Researcher: The target is the C-terminal domain of a family 28 glycosyl transferase from Lactobacillales, a type of domain that typically helps hold a sugar donor. The binder is a small, mostly helical protein of 81 residues.
Target sequence: MIFVTLGSQKFQFDRLLKELDQLKSQQIITQEIFAQVGFSEYEPQFFDSERFVDRETFQNKMDKAELVITHGGTGAIITALKKEKKVIAVPRKKEFGEHVDDHQEQIVASFSTSKYILGVNDMSELEQAITEANSFQFKKFISNNKKFVEALISIINDTK
Starting binder sequence: EEEEEEEEEFLELAEDDEDREWALRIYNFLEDMAEFDEEVEEVVKEIFRAILKKKGSSKQYKKIYKKLKSAFFQYFIKPKQ

Co-folded model of the target and the binder:
Amino acid sequence: MIFVTLGSQKFQFDRLLKELDQLKSQQIITQEIFAQVGFSEYEPQFFDSERFVDRETFQNKMDKAELVITHGGTGAIITALKKEKKVIAVPRKKEFGEHVDDHQEQIVASFSTSKYILGVNDMSELEQAITEANSFQFKKFISNNKKFVEALISIINDTK
Amino acid sequence: EEEEEEEEEFLELAEDDEDREWALRIYNFLEDMAEFDEEVEEVVKEIFRAILKKKGSSKQYKKIYKKLKSAFFQYFIKPKQ
Repeated sequence: MIFVTLGSQKFQFDRLLKELDQLKSQQIITQEIFAQVGFSEYEPQFFDSERFVDRETFQNKMDKAELVITHGGTGAIITALKKEKKVIAVPRKKEFGEHVDDHQEQIVASFSTSKYILGVNDMSELEQAITEANSFQFKKFISNNKKFVEALISIINDTK
Repeated sequence: EEEEEEEEEFLELAEDDEDREWALRIYNFLEDMAEFDEEVEEVVKEIFRAILKKKGSSKQYKKIYKKLKSAFFQYFIKPKQ
């Protein structure tokens, strides 16, 4: 199963959903897909989707997933990596109305350069990335949540 | 729904278009960070409250944004020297 999760932000990611639906309709993707699509406006025709799922359902889909396809949200990527999942991430872009800026591009590039994930910018590359994920040697991710939270608290104290 | 109201309040404190743009960038970066991670969510809410109290300028918001990105890269991507 491929688990697609696009977050809960109020931005559409129709570009990604349309590409996945096309690849599924052409039988290029043969795996089952379940997509949590958030506020996206496009309704997939060839795979199951829900706008939002509760935490239990999210964890169940994540646990069943052989591949996670997500956006460039740090929370979404890290959650999948903590579950030791293969991850493809597609950064949201401002020019397509997918976010307020292009900050996800740097996030995805950084995880991809470190070989934690496969990053995809152009939808024409998505099929190849899905195929490559089967044999790609993903680097094992080690979370540093405690130090990160401490750094955030320090930033809060500096802004007061 | 509550998050949408908080975003609106946060943005209304910005005095001009540049201040509002940077406030939006911070808000959305933090929301992406908190997505699906309960351990981070509470800290993100505290950052929102601290920023709202400051009624900051675009210069201050830029500084905060760079610190947030630096912390993320340092602790999740690669340790920096």
What does the site look like?

Modeller: It has two characters. One side is polar loops and helix ends: the target's Gln9, Gly72 to Gly75, His99 and His103. The other is a greasier helical face, including Phe148, Leu152 and Ile156. The binder's helices 2, 3 and 4 and the loop after helix 2 cover both. Everything here, poses and outcomes alike, is a computed forecast of how binding shifts; no experiment stands behind it.

Researcher: The first swap is p.Met33Leu, in helix 2. What does Met33 do?

Modeller: Its side chain lies against the target's Phe148, and its backbone hydrogen-bonds Thr74. The swap is predicted to be neutral, so the template stays. Leu33 keeps Phe148 but loses the backbone bond. Probably one greasy side chain replaces another well enough.

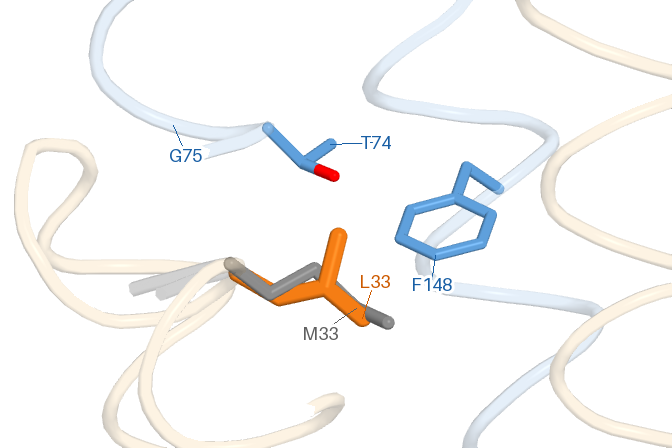
p.Met33Leu beside the target's Thr74, Gly75 and Phe148, with the old side chain gray, the new one orange and the target's residues blue. Here and below, any dashes link polar atoms that lie close in one sampled model; the description keeps to bonds found in a majority of the models.

Researcher: Next is p.Phe76Met, in helix 4.

Modeller: Phe76 sits among the target's Ile78, Phe141, Asn144, Asn145 and Phe148. Losing the ring is predicted to be neutral, and the template is unchanged. Met76 still reaches Ile78, Asn145 and Phe148, so a flexible non-polar chain seems to cover enough of the same ground.

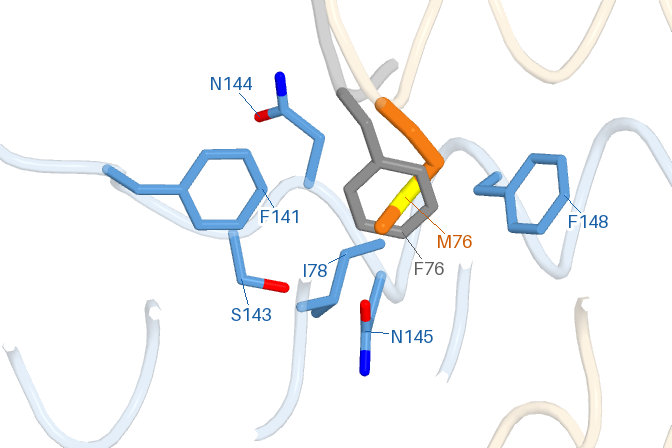
p.Phe76Met among the target's Ile78, Phe141, Asn144, Asn145 and Phe148.

Researcher: Now p.Asp32Glu, in helix 2. One extra carbon, same charge.

Modeller: Asp32 is a hub: it hydrogen-bonds the target's Gln9, His99, His103 and Gln104, rests on Gly73, and pairs backbone to backbone with Gly75. The longer acid is predicted to be neutral; Asp32 remains in the template. Glu32 keeps the bonds to both histidines and Gln104, and merely rests against Gln9. The retained negative charge likely matters more than the length.

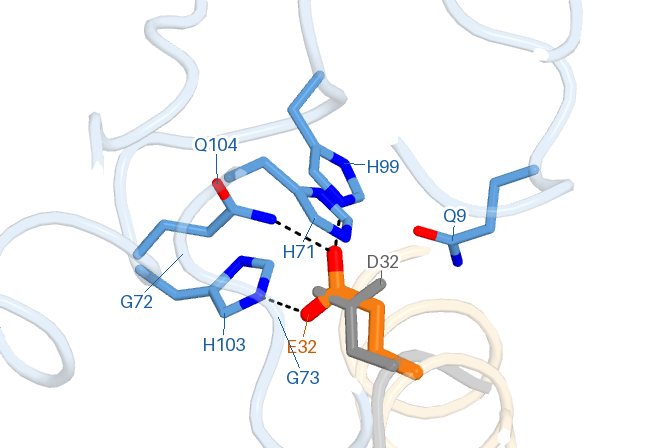
p.Asp32Glu near the target's Gln9, Gly73, His99, His103 and Gln104.

Researcher: The same position again: p.Asp32Thr. It stays polar but loses the charge.

Modeller: The contacts at stake are the same ones. This round is predicted to be deleterious, and the template stands. The model doesn't settle on a reliable placement for Thr32, so its new contacts can't be read. A plausible reason is that threonine has no negative charge to offer the two histidines.

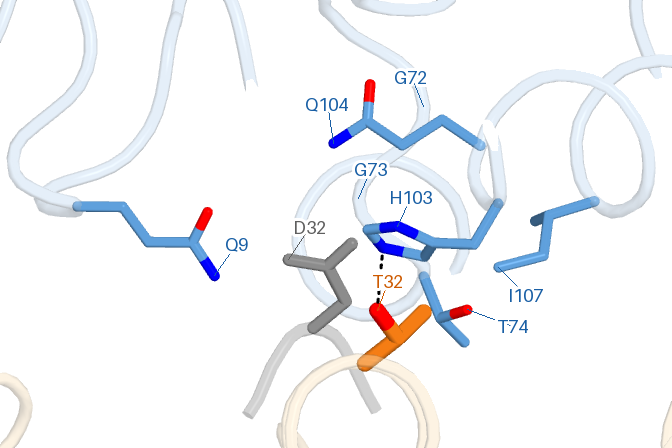
p.Asp32Thr near the target's Gln9, Gly73, His103 and Gln104.

Researcher: Then p.Lys67Gln, in helix 4.

Modeller: Lys67 lies along the target's Ile155 and forms a salt bridge with Asp158. Removing its charge is predicted to be neutral, with no change of template. Gln67 keeps Ile155 and loses the salt bridge, which suggests that this charge pair adds little to the prediction.

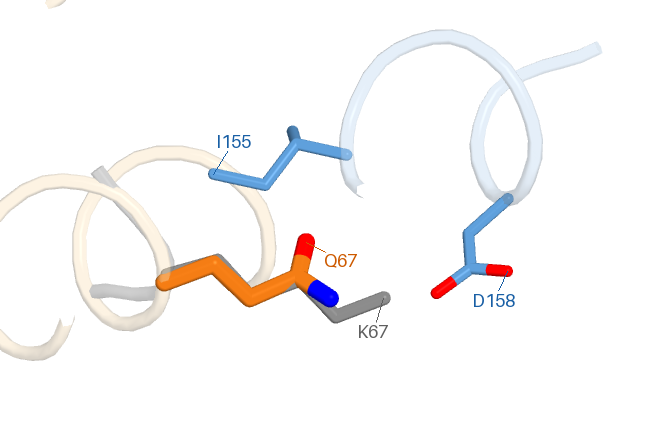
p.Lys67Gln beside the target's Ile155 and Asp158.

Researcher: Next, p.Tyr75Thr, also in helix 4. A big ring becomes a small polar side chain.

Modeller: Tyr75 spreads over the target's Asn144, Lys147, Phe148 and Ala151. The swap is predicted to be beneficial, so Thr75 enters the template. It still touches Asn144, Lys147 and Phe148, gives up Ala151, and its backbone now hydrogen-bonds Asn144. Those contacts only partly explain the gain; perhaps a small polar residue simply suits the polar pair Asn144 and Lys147.

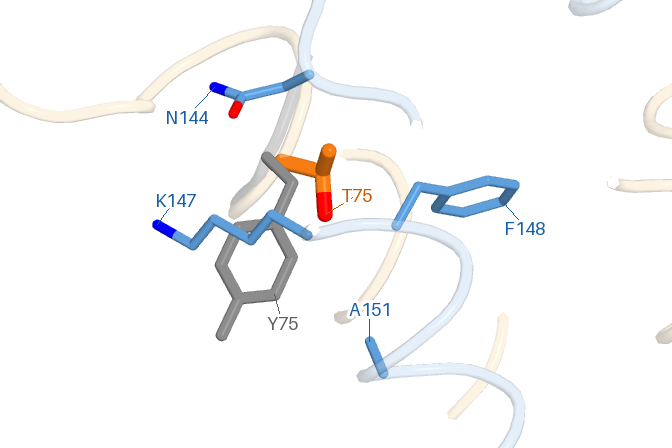
p.Tyr75Thr beside the target's Asn144, Lys147, Phe148 and Ala151.

Researcher: With Thr75 in place, position 76 comes up again: p.Phe76Gln.

Modeller: In this template Phe76 touches the target's Ile78, Phe111, Phe141, Asn144 and Phe148. Replacing it with glutamine is predicted to be beneficial, and Gln76 joins Thr75 in the template. Gln76 gives up Phe111 and Phe141 but keeps the other three. Its side chain also hydrogen-bonds Asn145 and the backbone of Asn144. The likely reason is that an amide can satisfy these polar neighbours, which neither phenylalanine nor methionine can.

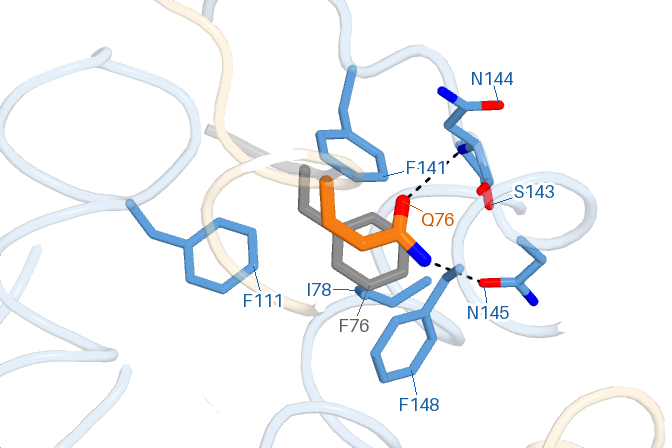
p.Phe76Gln among the target's Ile78, Phe111, Phe141, Asn144, Asn145 and Phe148.

Researcher: The next swap also turns phenylalanine into glutamine, but in the loop after helix 2: p.Phe36Gln.

Modeller: Phe36 rests against the target's Gly7, Phe58, Ala76 and Thr79, and its backbone hydrogen-bonds Thr79. Here the swap is predicted to be strongly deleterious, and the template keeps Phe36. Gln36 still touches Phe58 and hydrogen-bonds Thr79, but loses Gly7 and Ala76. Probably a polar amide is a poor substitute for an aromatic ring in this mostly non-polar spot.

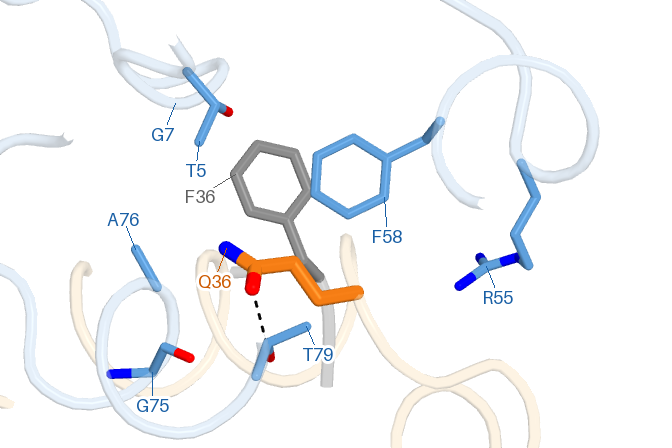
p.Phe36Gln near the target's Gly7, Phe58, Ala76 and Thr79.

Researcher: Back to helix 2 for p.Asn28Tyr, a much larger side chain.

Modeller: Asn28 touches the target's His99 and Val100. The swap is predicted to be deleterious and isn't carried forward. Oddly, Tyr28 gains contacts: it adds Gln9 and Phe11, with a backbone hydrogen bond to Gln9. Meanwhile the binder's Asp32 loses its bond to His99, and Glu35 loses its hold on Gly7. The bulk may disturb those neighbours.

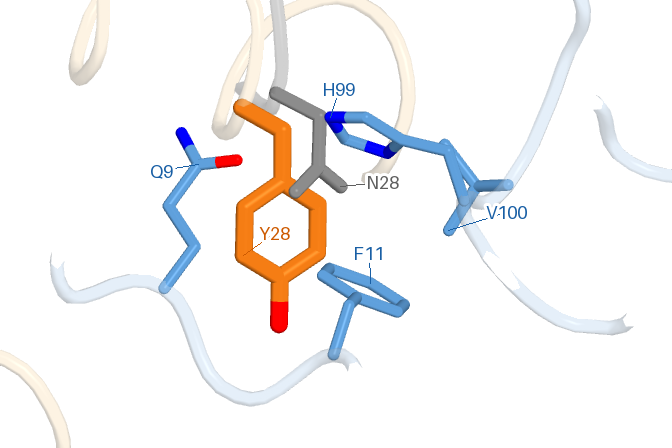
p.Asn28Tyr near the target's Gln9, Phe11, His99 and Val100.

Researcher: Glu35 itself is next, in the loop: p.Glu35Gln. Nearly the same shape, without the charge.

Modeller: Glu35 hydrogen-bonds the target's His71 and the backbone of Gly7, and lies against Gly7. Neutralising it is predicted to be deleterious, so the template holds. Gln35 keeps only the touch on Gly7. The binder's Phe36 also loses Gly7 and Ala76. A negative charge probably suits His71 better than a neutral amide does.

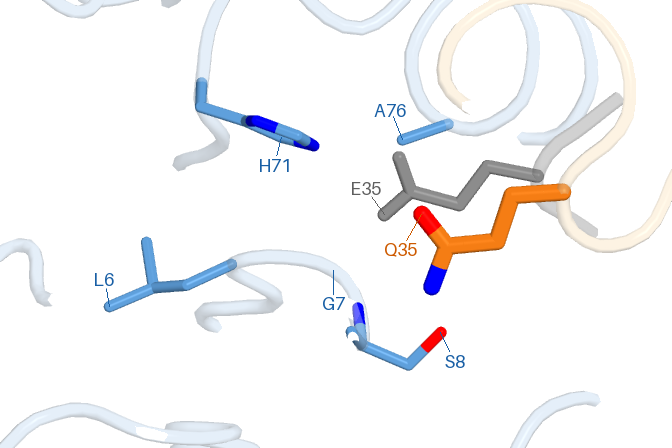
p.Glu35Gln near the target's Gly7, His71 and Ala76.

Researcher: The same exchange in helix 2: p.Glu31Gln.

Modeller: Glu31 has only a marginal contact with the target's Gln9. Here the exchange is predicted to be neutral, leaving the template alone. Gln31 gains a backbone hydrogen bond to Gln9, while the binder's Glu35 loses its bond to the backbone of Gly7. With no charged partner nearby, the acid's charge likely has little to do.

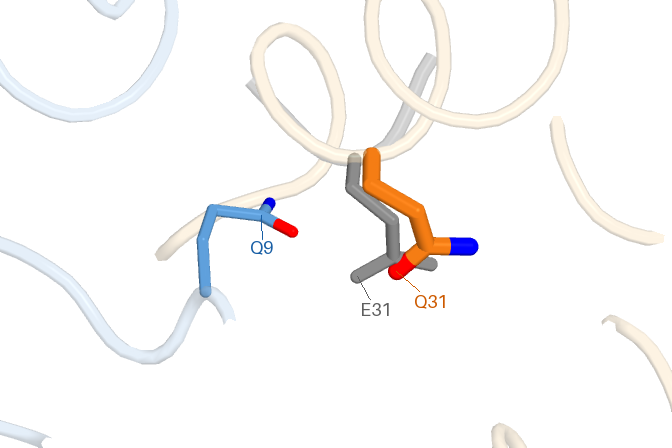
p.Glu31Gln beside the target's Gln9.

Researcher: And once more near the start of the chain: p.Glu3Gln.

Modeller: Glu3 has no lasting contact with the target. The round is predicted to be neutral, and the template doesn't change. Gln3 makes no lasting contact either. A few contacts from Glu35 and Phe36 drop out, but nothing links that to residue 3.

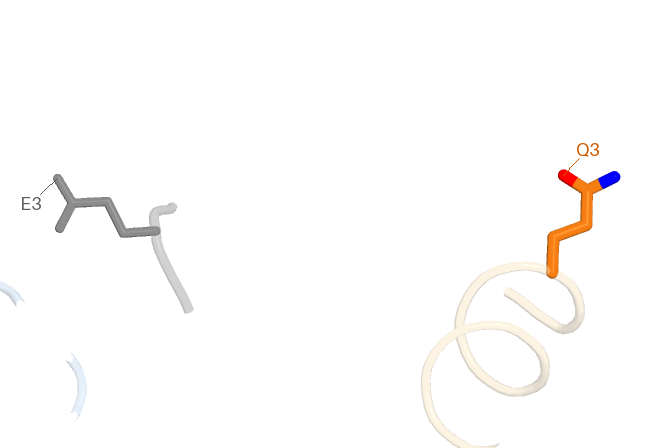
p.Glu3Gln, with the old binder laid onto the new pose; no target residue is close enough to be drawn.

Researcher: Position 36 returns with p.Phe36Leu, which stays greasy but loses the ring.

Modeller: Phe36 still has its place by the target's Gly7, Phe58, Ala76 and Thr79. Leucine is predicted to be deleterious here, so phenylalanine stays. Leu36 leaves all four and touches Ile78 and Phe148 instead. Being non-polar is apparently not enough; the larger, aromatic side chain seems to fit this spot better.

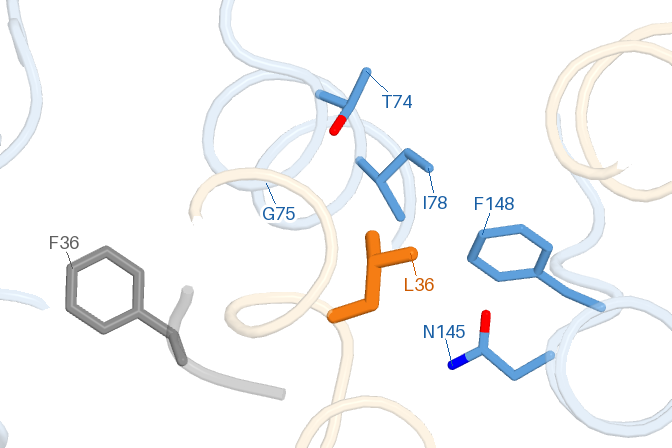
p.Phe36Leu near the target's Gly75, Ile78 and Phe148, with the old binder laid onto the new pose.

Researcher: Now p.Glu7His, in helix 1.

Modeller: Glu7 lies near the target's Lys10, but in this template it makes only a fleeting contact. The swap is predicted to be neutral, and Glu7 stays. His7 is just as loosely placed, so there was probably little interaction to lose.

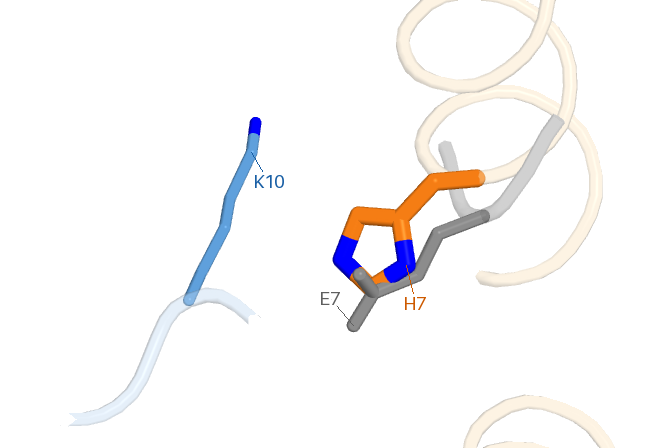
p.Glu7His beside the target's Lys10.

Researcher: Last, p.Ala50Val, in helix 3.

Modeller: Ala50 only grazes the target's Ile156 and Thr159. The swap is predicted to be beneficial, and Val50 enters the template. It now rests firmly against Ile156, as does the binder's Glu46. Some contacts elsewhere are lost, including Lys54's bond to the backbone of Thr159. The likely gain is a larger non-polar side chain covering more of Ile156.

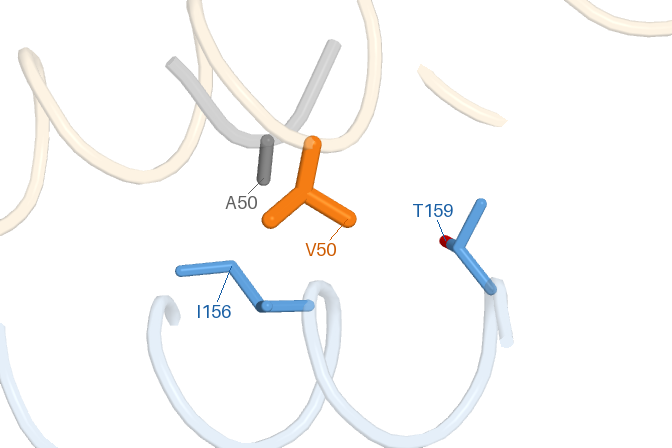
p.Ala50Val beside the target's Ile156 and Thr159.

Researcher: So which design comes out best?

Modeller: The one carrying p.Ala50Val/p.Tyr75Thr/p.Phe76Gln. Its predicted binding is far better than the starting design's.
Final binder sequence: EEEEEEEEEFLELAEDDEDREWALRIYNFLEDMAEFDEEVEEVVKEIFRVILKKKGSSKQYKKIYKKLKSAFFQTQIKPKQ

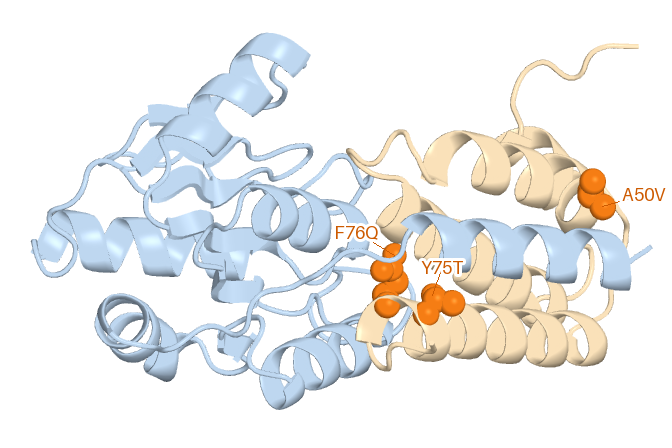
The whole final complex, with the target pale blue, the binder pale orange and the side chains that differ from the start as orange spheres.

Researcher: What does this target want from a binder?

Modeller: The predictions favor an acid at binder position 32, facing the target's His99 and His103: aspartate and glutamate rank alike, threonine worse. They favor glutamate at 35, by His71, over glutamine. At 36 they favor phenylalanine; leucine and, above all, glutamine fall short.

On helix 4, they favor small, polar threonine at 75 and glutamine at 76, beside Asn144 and Asn145. Glutamine was tried only with Thr75 present, so its value beside Tyr75 is unknown. On helix 3, valine at 50 is favored over alanine against Ile156. Position 33 accepts methionine or leucine against Phe148.

What to avoid is removing the charge at 32 or 35, replacing the ring at 36, or putting tyrosine at 28. Positions 3, 7, 31 and 67 tolerate the swaps tried, so they look like poor places to seek gains. Val43, Ile47 and Phe72 also line the greasy face in the model, but no swap tests them, so their importance is inferred from contacts alone.